Mutating a nanobody against an HxlR family regulator

The target, an HxlR family transcriptional regulator from Actinomycetes: MLQNITGRWGVLVLAALADGTCRFSELRRHIDGVSERMLSQTLQNLERDGLVRRNVLTTIPPHVEYSLTGLGSRITEPLLALITLVEESVPEIVAAQTRHDRAG

The starting nanobody: QVQLQESGGGLVQAGGSLRLSCTTSGRTSDIYIMSWFRQAPGEEREFVGAIDLSDGSTYYADSVKGRFTISRDNAKNTFYLQMNSLKTEDTAVYYCAASLTMGDFSDEDYSYWGQGTQVTVSS

The target site spans helices (Phe24, Glu36, Arg37, Ser40, Gln44), strands (Arg54, Val56, Val64, Tyr66) and loops (Arg23, Ile60 to His63). The nanobody meets it mainly through its CDR3 loop. Numbering is sequential along each chain and follows no antibody scheme.

No experiment stands behind these structures or binding outcomes; all are predictions. Each step mutates the working design, the best nanobody so far, so every replaced residue is the binder's.

Q: Step 1 puts aspartate in place of both Tyr59, which rests on target Val56 and Pro62, and Ser106, which grazes target Pro61. Is binding better or worse?

A: Far worse; predicted binding drops, and no reliable pose emerges. Burying charge against this nonpolar patch is probably costly.

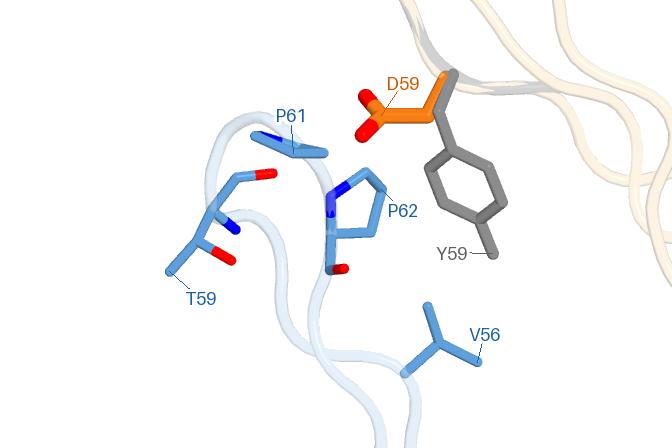
Aspartate (new, orange) in place of Tyr59 (old, gray), overlaid on the earlier pose near target Val56 and Pro62 (blue). Only one of the repeated predictions is pictured each time, with dashes for its possible hydrogen bonds; some don't hold up in repeat predictions, and the text doesn't count them.

Q: Step 2 puts proline in place of both Thr101, which touches target Phe24 and Glu36, and Phe105, which contacts target Val56, Pro62 and Val64. Better, worse or the same?

A: Worse, in the prediction, with an uncertain pose. Phe105 also donates a backbone hydrogen bond to target Pro62. Proline lacks the necessary amide hydrogen, which may contribute.

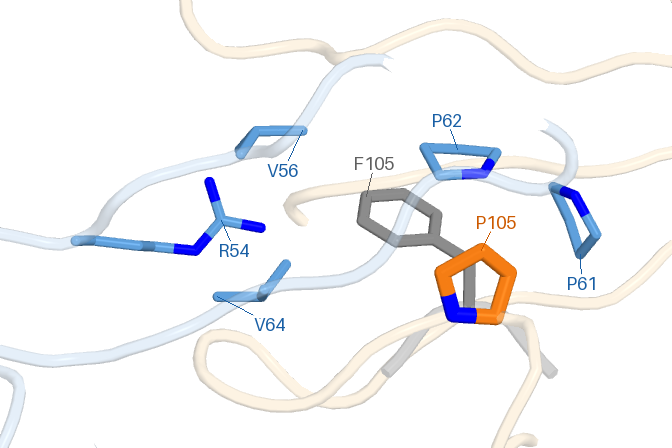
Proline in place of Phe105, near target Val56, Pro62 and Val64.

Q: Step 3 puts glutamate in place of Thr101, beside target Glu36, and arginine in place of Met102. That methionine lies against target Ser40, Gln44 and Arg54, and its backbone hydrogen-bonds to target Ser40 and Tyr66. Does the nanobody attach better?

A: No, it is predicted to attach less well and cannot be placed reliably. Each new charge would approach a like charge on the target, so repulsion is plausible.

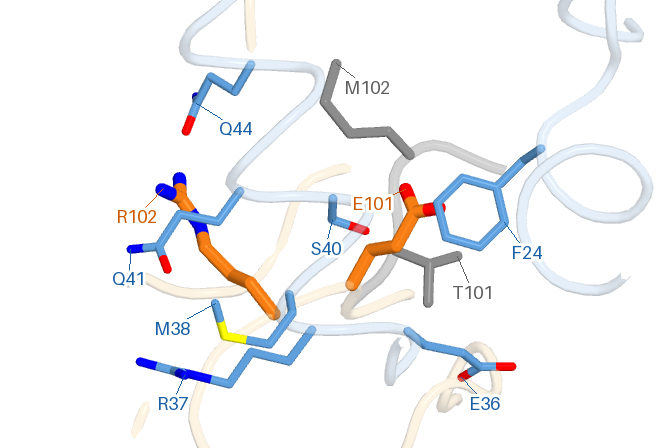
Arginine in place of Met102 and glutamate in place of Thr101, overlaid on the earlier pose near target Glu36 and Ser40.

Q: Step 4 puts methionine in place of Tyr59, on target Val56 and Pro62, and isoleucine in place of Met102, on target Ser40, Gln44 and Arg54. Does binding improve or drop?

A: Predicted binding drops, and the pose is unresolved. Both replacements are hydrophobic, which suggests that shape also matters at one or both positions.

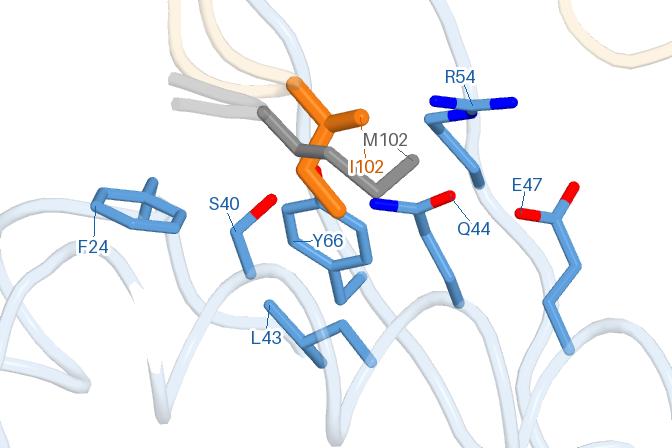
Isoleucine in place of Met102, near target Ser40, Gln44 and Arg54.

Q: Step 5 puts asparagine in place of CDR1's Tyr32, which touches target Ser40, and tyrosine in place of both Met102 and Phe105, which lean on target Arg54 and Pro62 respectively. How does it compare?

A: It is predicted to be worse, with no dependable pose. The larger tyrosines may crowd CDR3, though the three effects cannot be separated.

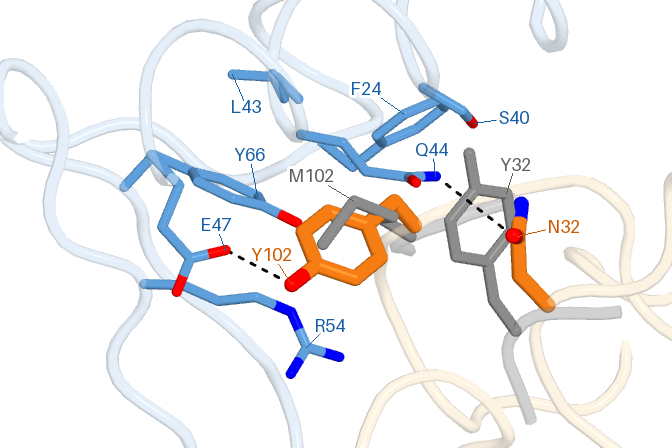
Tyrosine in place of Met102 and asparagine in place of Tyr32, near target Ser40 and Gln44.

Q: Step 6 puts threonine in place of Tyr32, by target Ser40, tyrosine in place of Gly103, and leucine in place of Asp104. Gly103 skims target Phe24, Arg54 and Val64. On the target, Asp104 forms a salt bridge with Arg23, touches His63 and hydrogen-bonds to Val64's backbone. Is attachment stronger?

A: No, modelled attachment is far weaker and the placement unclear. Leucine cannot supply aspartate's polar bonds, and a ring may not fit in glycine's space.

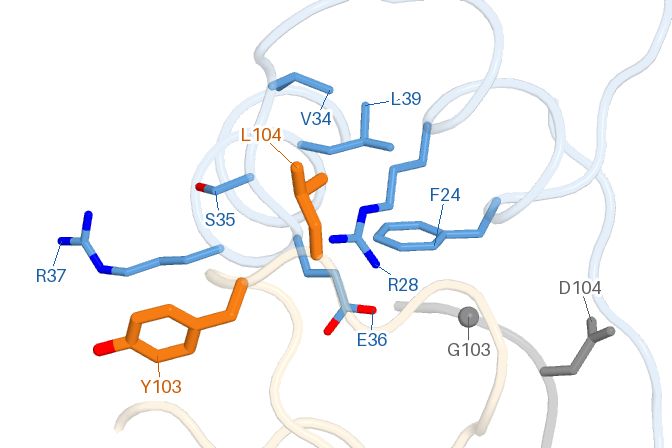
Tyrosine in place of Gly103 and leucine in place of Asp104, overlaid on the earlier pose with target Phe24 and Glu36.

Q: Step 7 puts asparagine in place of Tyr32, by target Ser40, and phenylalanine in place of Asp104, the partner of target Arg23. Better or worse?

A: Far worse by prediction, without a trustworthy pose. Loss of the salt bridge is a likely contributor.

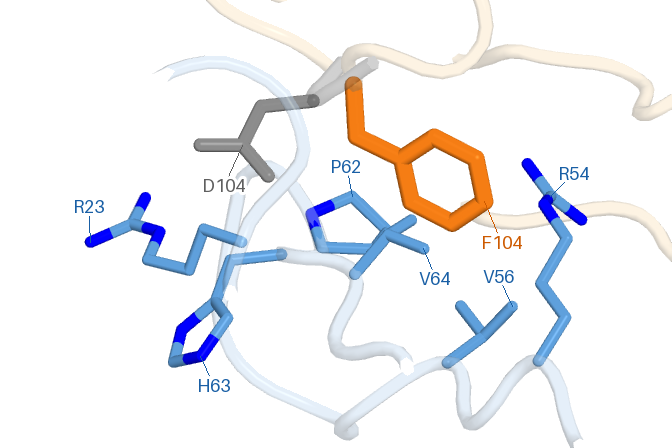
Phenylalanine in place of Asp104, overlaid on the earlier pose near target Arg23 and His63.

Q: Step 8 puts glycine in place of Tyr59, on target Val56 and Pro62, and arginine in place of Gly103, close to target Phe24 and Val64. Better, worse or unchanged?

A: Computed binding is worse and the contacts are uncertain. The pair probably removes useful packing while adding bulk where there is little room.

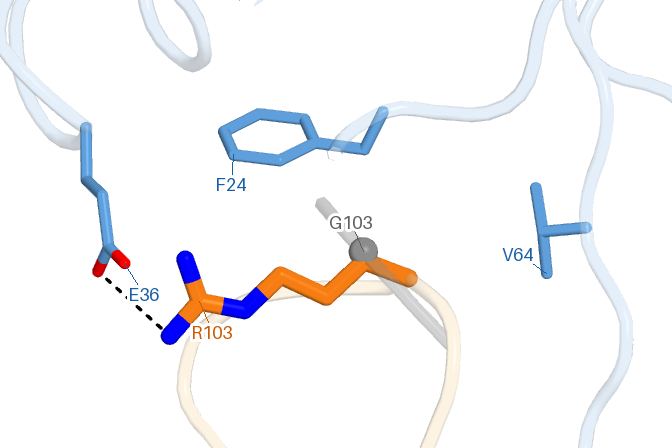
Arginine in place of Gly103, near target Phe24, Glu36 and Val64.

Q: Step 9 puts glutamate in place of Asp52, methionine in place of Phe105 and leucine in place of Ser106. In CDR2, Asp52 forms a salt bridge with target Arg54. Phe105 covers target Val56, Pro62 and Val64, and Ser106 grazes target Pro61. Does the nanobody attach better?

A: Yes, it is predicted to, and all three mutations enter the working design. Glu52 keeps the salt bridge, while Met105 retains only the packing and backbone bond with target Pro62. Leu106 settles against target Pro61 and His63, and the binder's Met102 gains a backbone hydrogen bond to target Arg54. These added contacts may outweigh the lost ring.

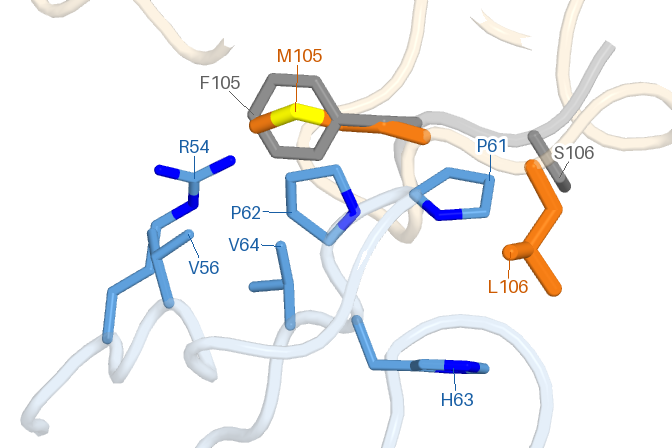
Methionine in place of Phe105 and leucine in place of Ser106, near target Pro61, Pro62 and His63.

Q: Step 10 puts tyrosine in place of Asp30, which has no lasting target contact, and asparagine in place of Tyr32, on target Ser40. Does binding improve or drop?

A: Predicted binding improves greatly, and both mutations are kept. Tyr30 lies against target Arg37 and hydrogen-bonds to it, while Asn32 only brushes target Ser40 and Gln44. Elsewhere in the binder, Leu100 gains a backbone hydrogen bond to target Ser40, Met102 reaches target Phe24, and Arg27 no longer sits near the like charge of target Arg37. Better company for that target arginine may explain the gain, although neither mutation is tested alone.

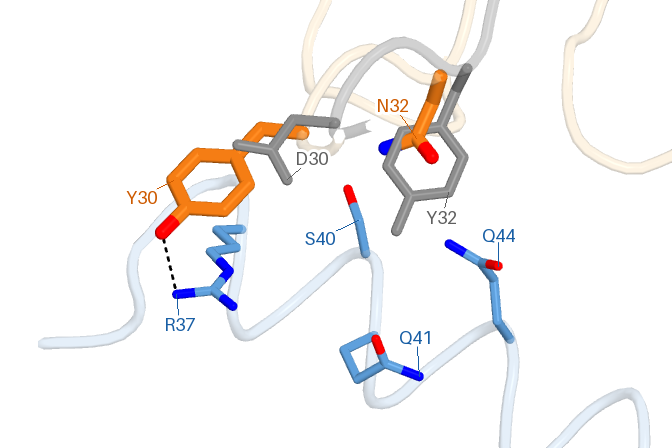
Asparagine in place of Tyr32 and tyrosine in place of Asp30, near target Arg37 and Ser40.

Q: Step 11 puts aspartate in place of both Ser54, which makes no consistent target contact, and Ser111, which brushes target Glu36. Better, worse or the same?

A: Far worse, in the prediction, with no settled pose. Asp111 may repel target Glu36, since both are negative.

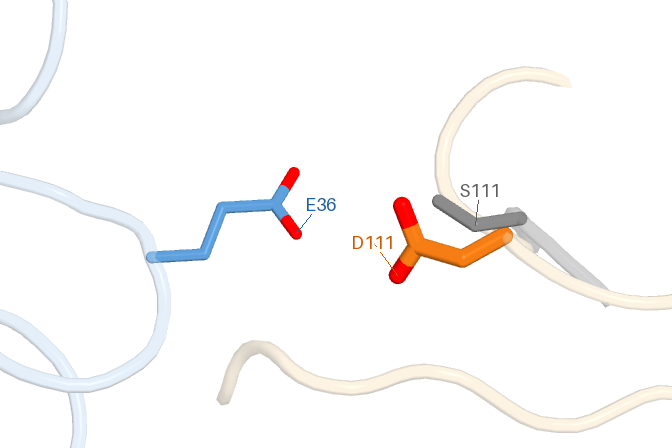
Aspartate in place of Ser111, overlaid on the earlier pose near target Glu36.

Q: Step 12 puts isoleucine in place of Thr58, a CDR2 residue without regular target contact, and aspartate in place of Ser111, by target Glu36. Is attachment stronger?

A: No, it is predicted to be much weaker, and the pose is doubtful. Suspicion falls on Asp111, shared with the previous step.

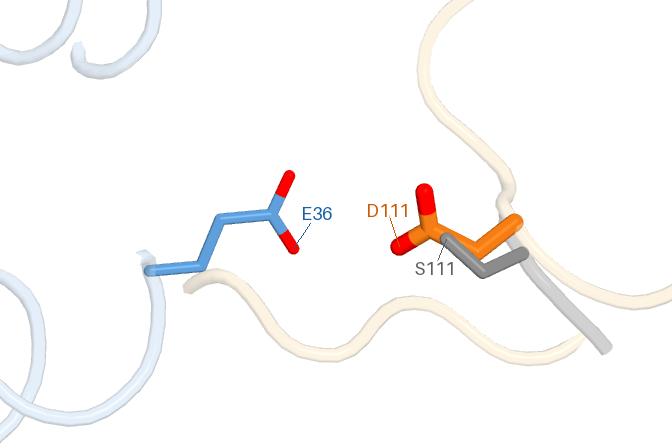
Aspartate in place of Ser111, beside target Glu36.

Q: Step 13 puts glutamate in place of Arg27, now without a stable target contact, and aspartate in place of Ser111, by target Glu36. Better or worse?

A: Far worse by prediction. Here contacts can be read: Glu27 just reaches target Arg37, and Asp111 sits close to target Glu36, supporting the idea of repulsion.

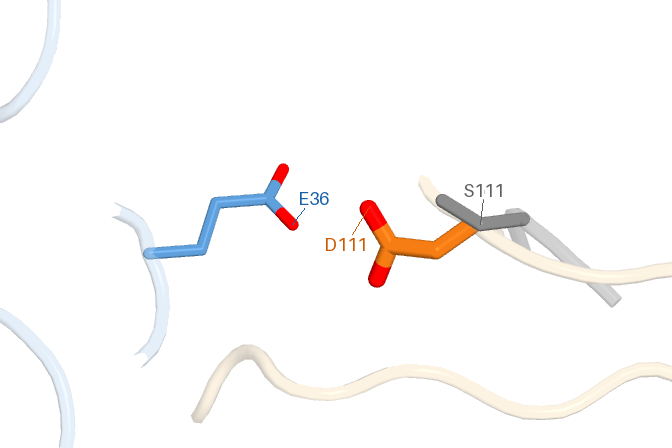
Aspartate in place of Ser111, with target Glu36.

Q: Step 14 combines glutamate in place of Arg27, isoleucine in place of Thr58 and aspartate in place of Ser111. Of the old residues, only Ser111 has even a light contact, with target Glu36. How does it compare?

A: Computed binding is far worse. Glu27 and Ile58 make no lasting contact, while Asp111 again neighbors target Glu36 and remains the likeliest cause.

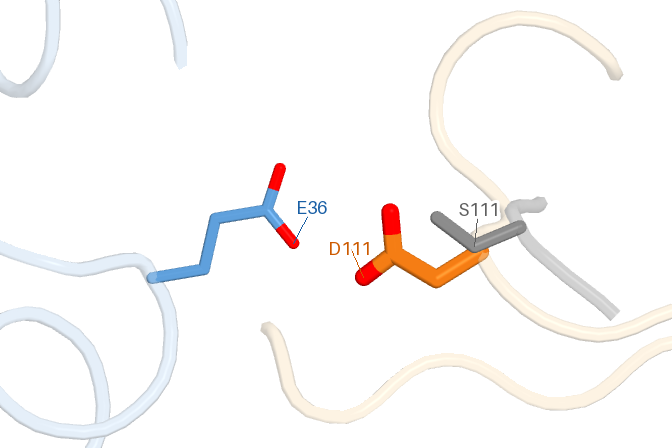
Target Glu36 and aspartate in place of the binder's Ser111.

Q: Step 15 puts tryptophan in place of Asp104, paired with target Arg23, and glycine in place of Leu106, on target Pro61 and His63. Does the nanobody attach better?

A: No, it is predicted to attach far less well and has no clear placement. It probably loses both a charge pair and packing against the target's loop.

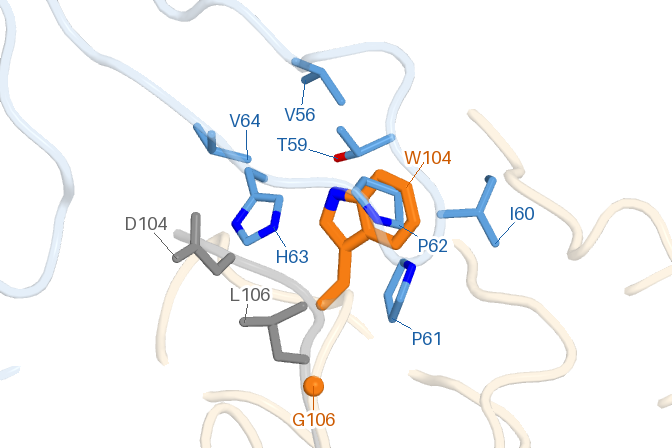
Tryptophan in place of Asp104 and glycine in place of Leu106, near target Pro61 and His63.

Q: Step 16 puts isoleucine in place of Thr58 and phenylalanine in place of CDR3's Tyr110. Neither old residue consistently touches the target. Does binding improve or drop?

A: Predicted binding improves, and both mutations join the working design. Neither new residue holds a target contact, so the contacts do not explain the gain.

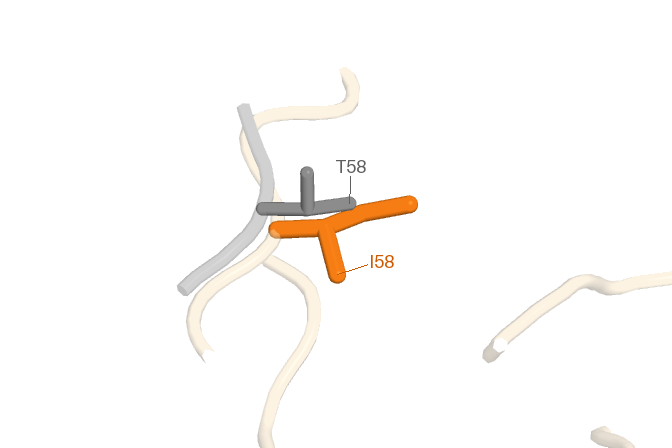
Isoleucine in place of Thr58, with no target residue near enough to draw.

Q: Step 17 puts leucine in place of Thr101, on target Phe24 and Glu36, and serine in place of Gly103, which skims target Phe24, Arg54 and Val64. Better, worse or unchanged?

A: Far worse, in the prediction, with an unreliable pose. Both residues grow, which may crowd the interface or alter the loop's shape.

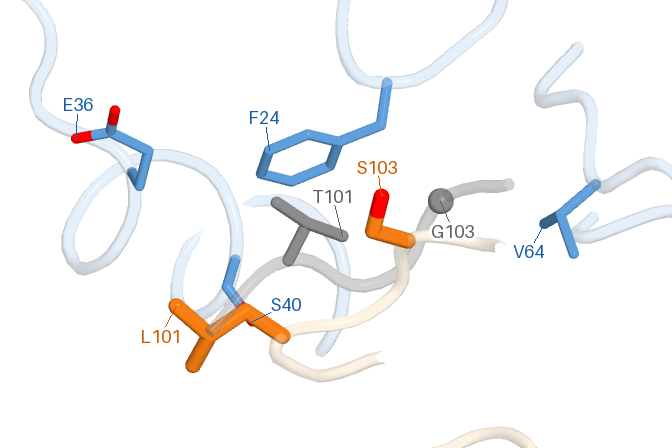
Leucine in place of Thr101 and serine in place of Gly103, near target Phe24, Glu36 and Val64.

Q: Step 18 puts isoleucine in place of Asp104, paired with target Arg23, and glutamine in place of Ser111, by target Glu36. Is attachment stronger?

A: No, modelled attachment is much weaker and the contacts are unresolved. The missing salt bridge is again a likely reason, though glutamine may contribute.

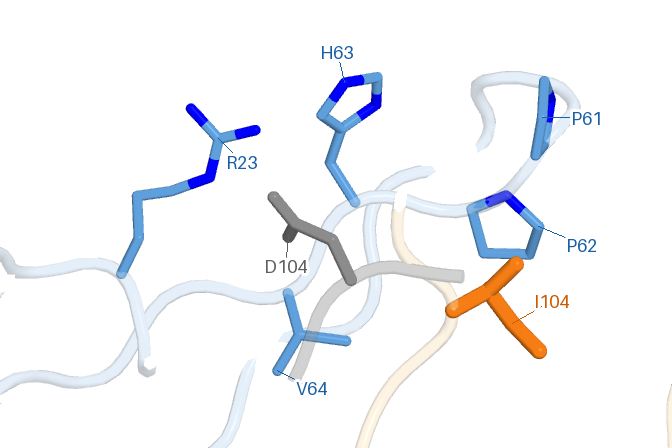
Isoleucine in place of Asp104, overlaid on the earlier pose near target Arg23, His63 and Val64.

Q: Step 19 puts glycine in place of Asp104, which bonds to target Arg23 and Val64, and tyrosine in place of Leu106, now resting on target His63. Better or worse?

A: Far worse; predicted binding drops, with no convincing pose. Small and large replacements for Asp104 alike accompany steep losses, suggesting that its carboxylate matters.

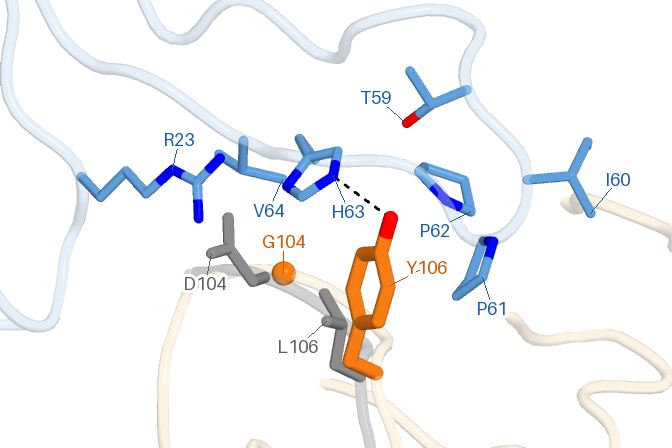
Tyrosine in place of Leu106 and glycine in place of Asp104, near target Arg23 and His63.

The best design overall is the working design from step 16: QVQLQESGGGLVQAGGSLRLSCTTSGRTSYINIMSWFRQAPGEEREFVGAIELSDGSIYYADSVKGRFTISRDNAKNTFYLQMNSLKTEDTAVYYCAASLTMGDMLDEDFSYWGQGTQVTVSS

It carries Tyr30, Asn32, Glu52, Ile58, Met105, Leu106 and Phe110. It is predicted to bind far better than the start, with moderate confidence in the modelled interface.

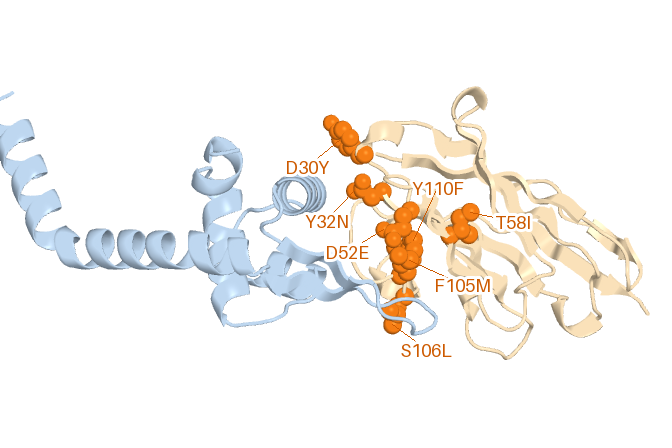
The final complex, with the target pale blue, the binder pale orange and the mutated side chains as orange spheres.

The predictions favor a binder whose CDR3 carries the interface. They favor aspartate at 104 for target Arg23, compact threonine at 101 and glycine at 103 near target Phe24, and flexible methionine at 102 against target Phe24, Ser40, Gln44 and Arg54. Nonpolar Met105 and Leu106 meet target Pro62 and His63, while backbone hydrogen bonds at binder positions 100, 102 and 105 anchor the loop.

Around this core, they favor an acid at 52 for target Arg54, tyrosine at 30 for target Arg37, and the aromatic rings of framework Phe47 and CDR2's Tyr59 over the target's nonpolar patch around Pro62. They disfavor removing Asp104 or Tyr59, enlarging Gly103, introducing proline into the contact loop, and bringing negative charge near target Glu36, especially at binder position 111. Because every step changes several residues, each single-position preference remains an inference.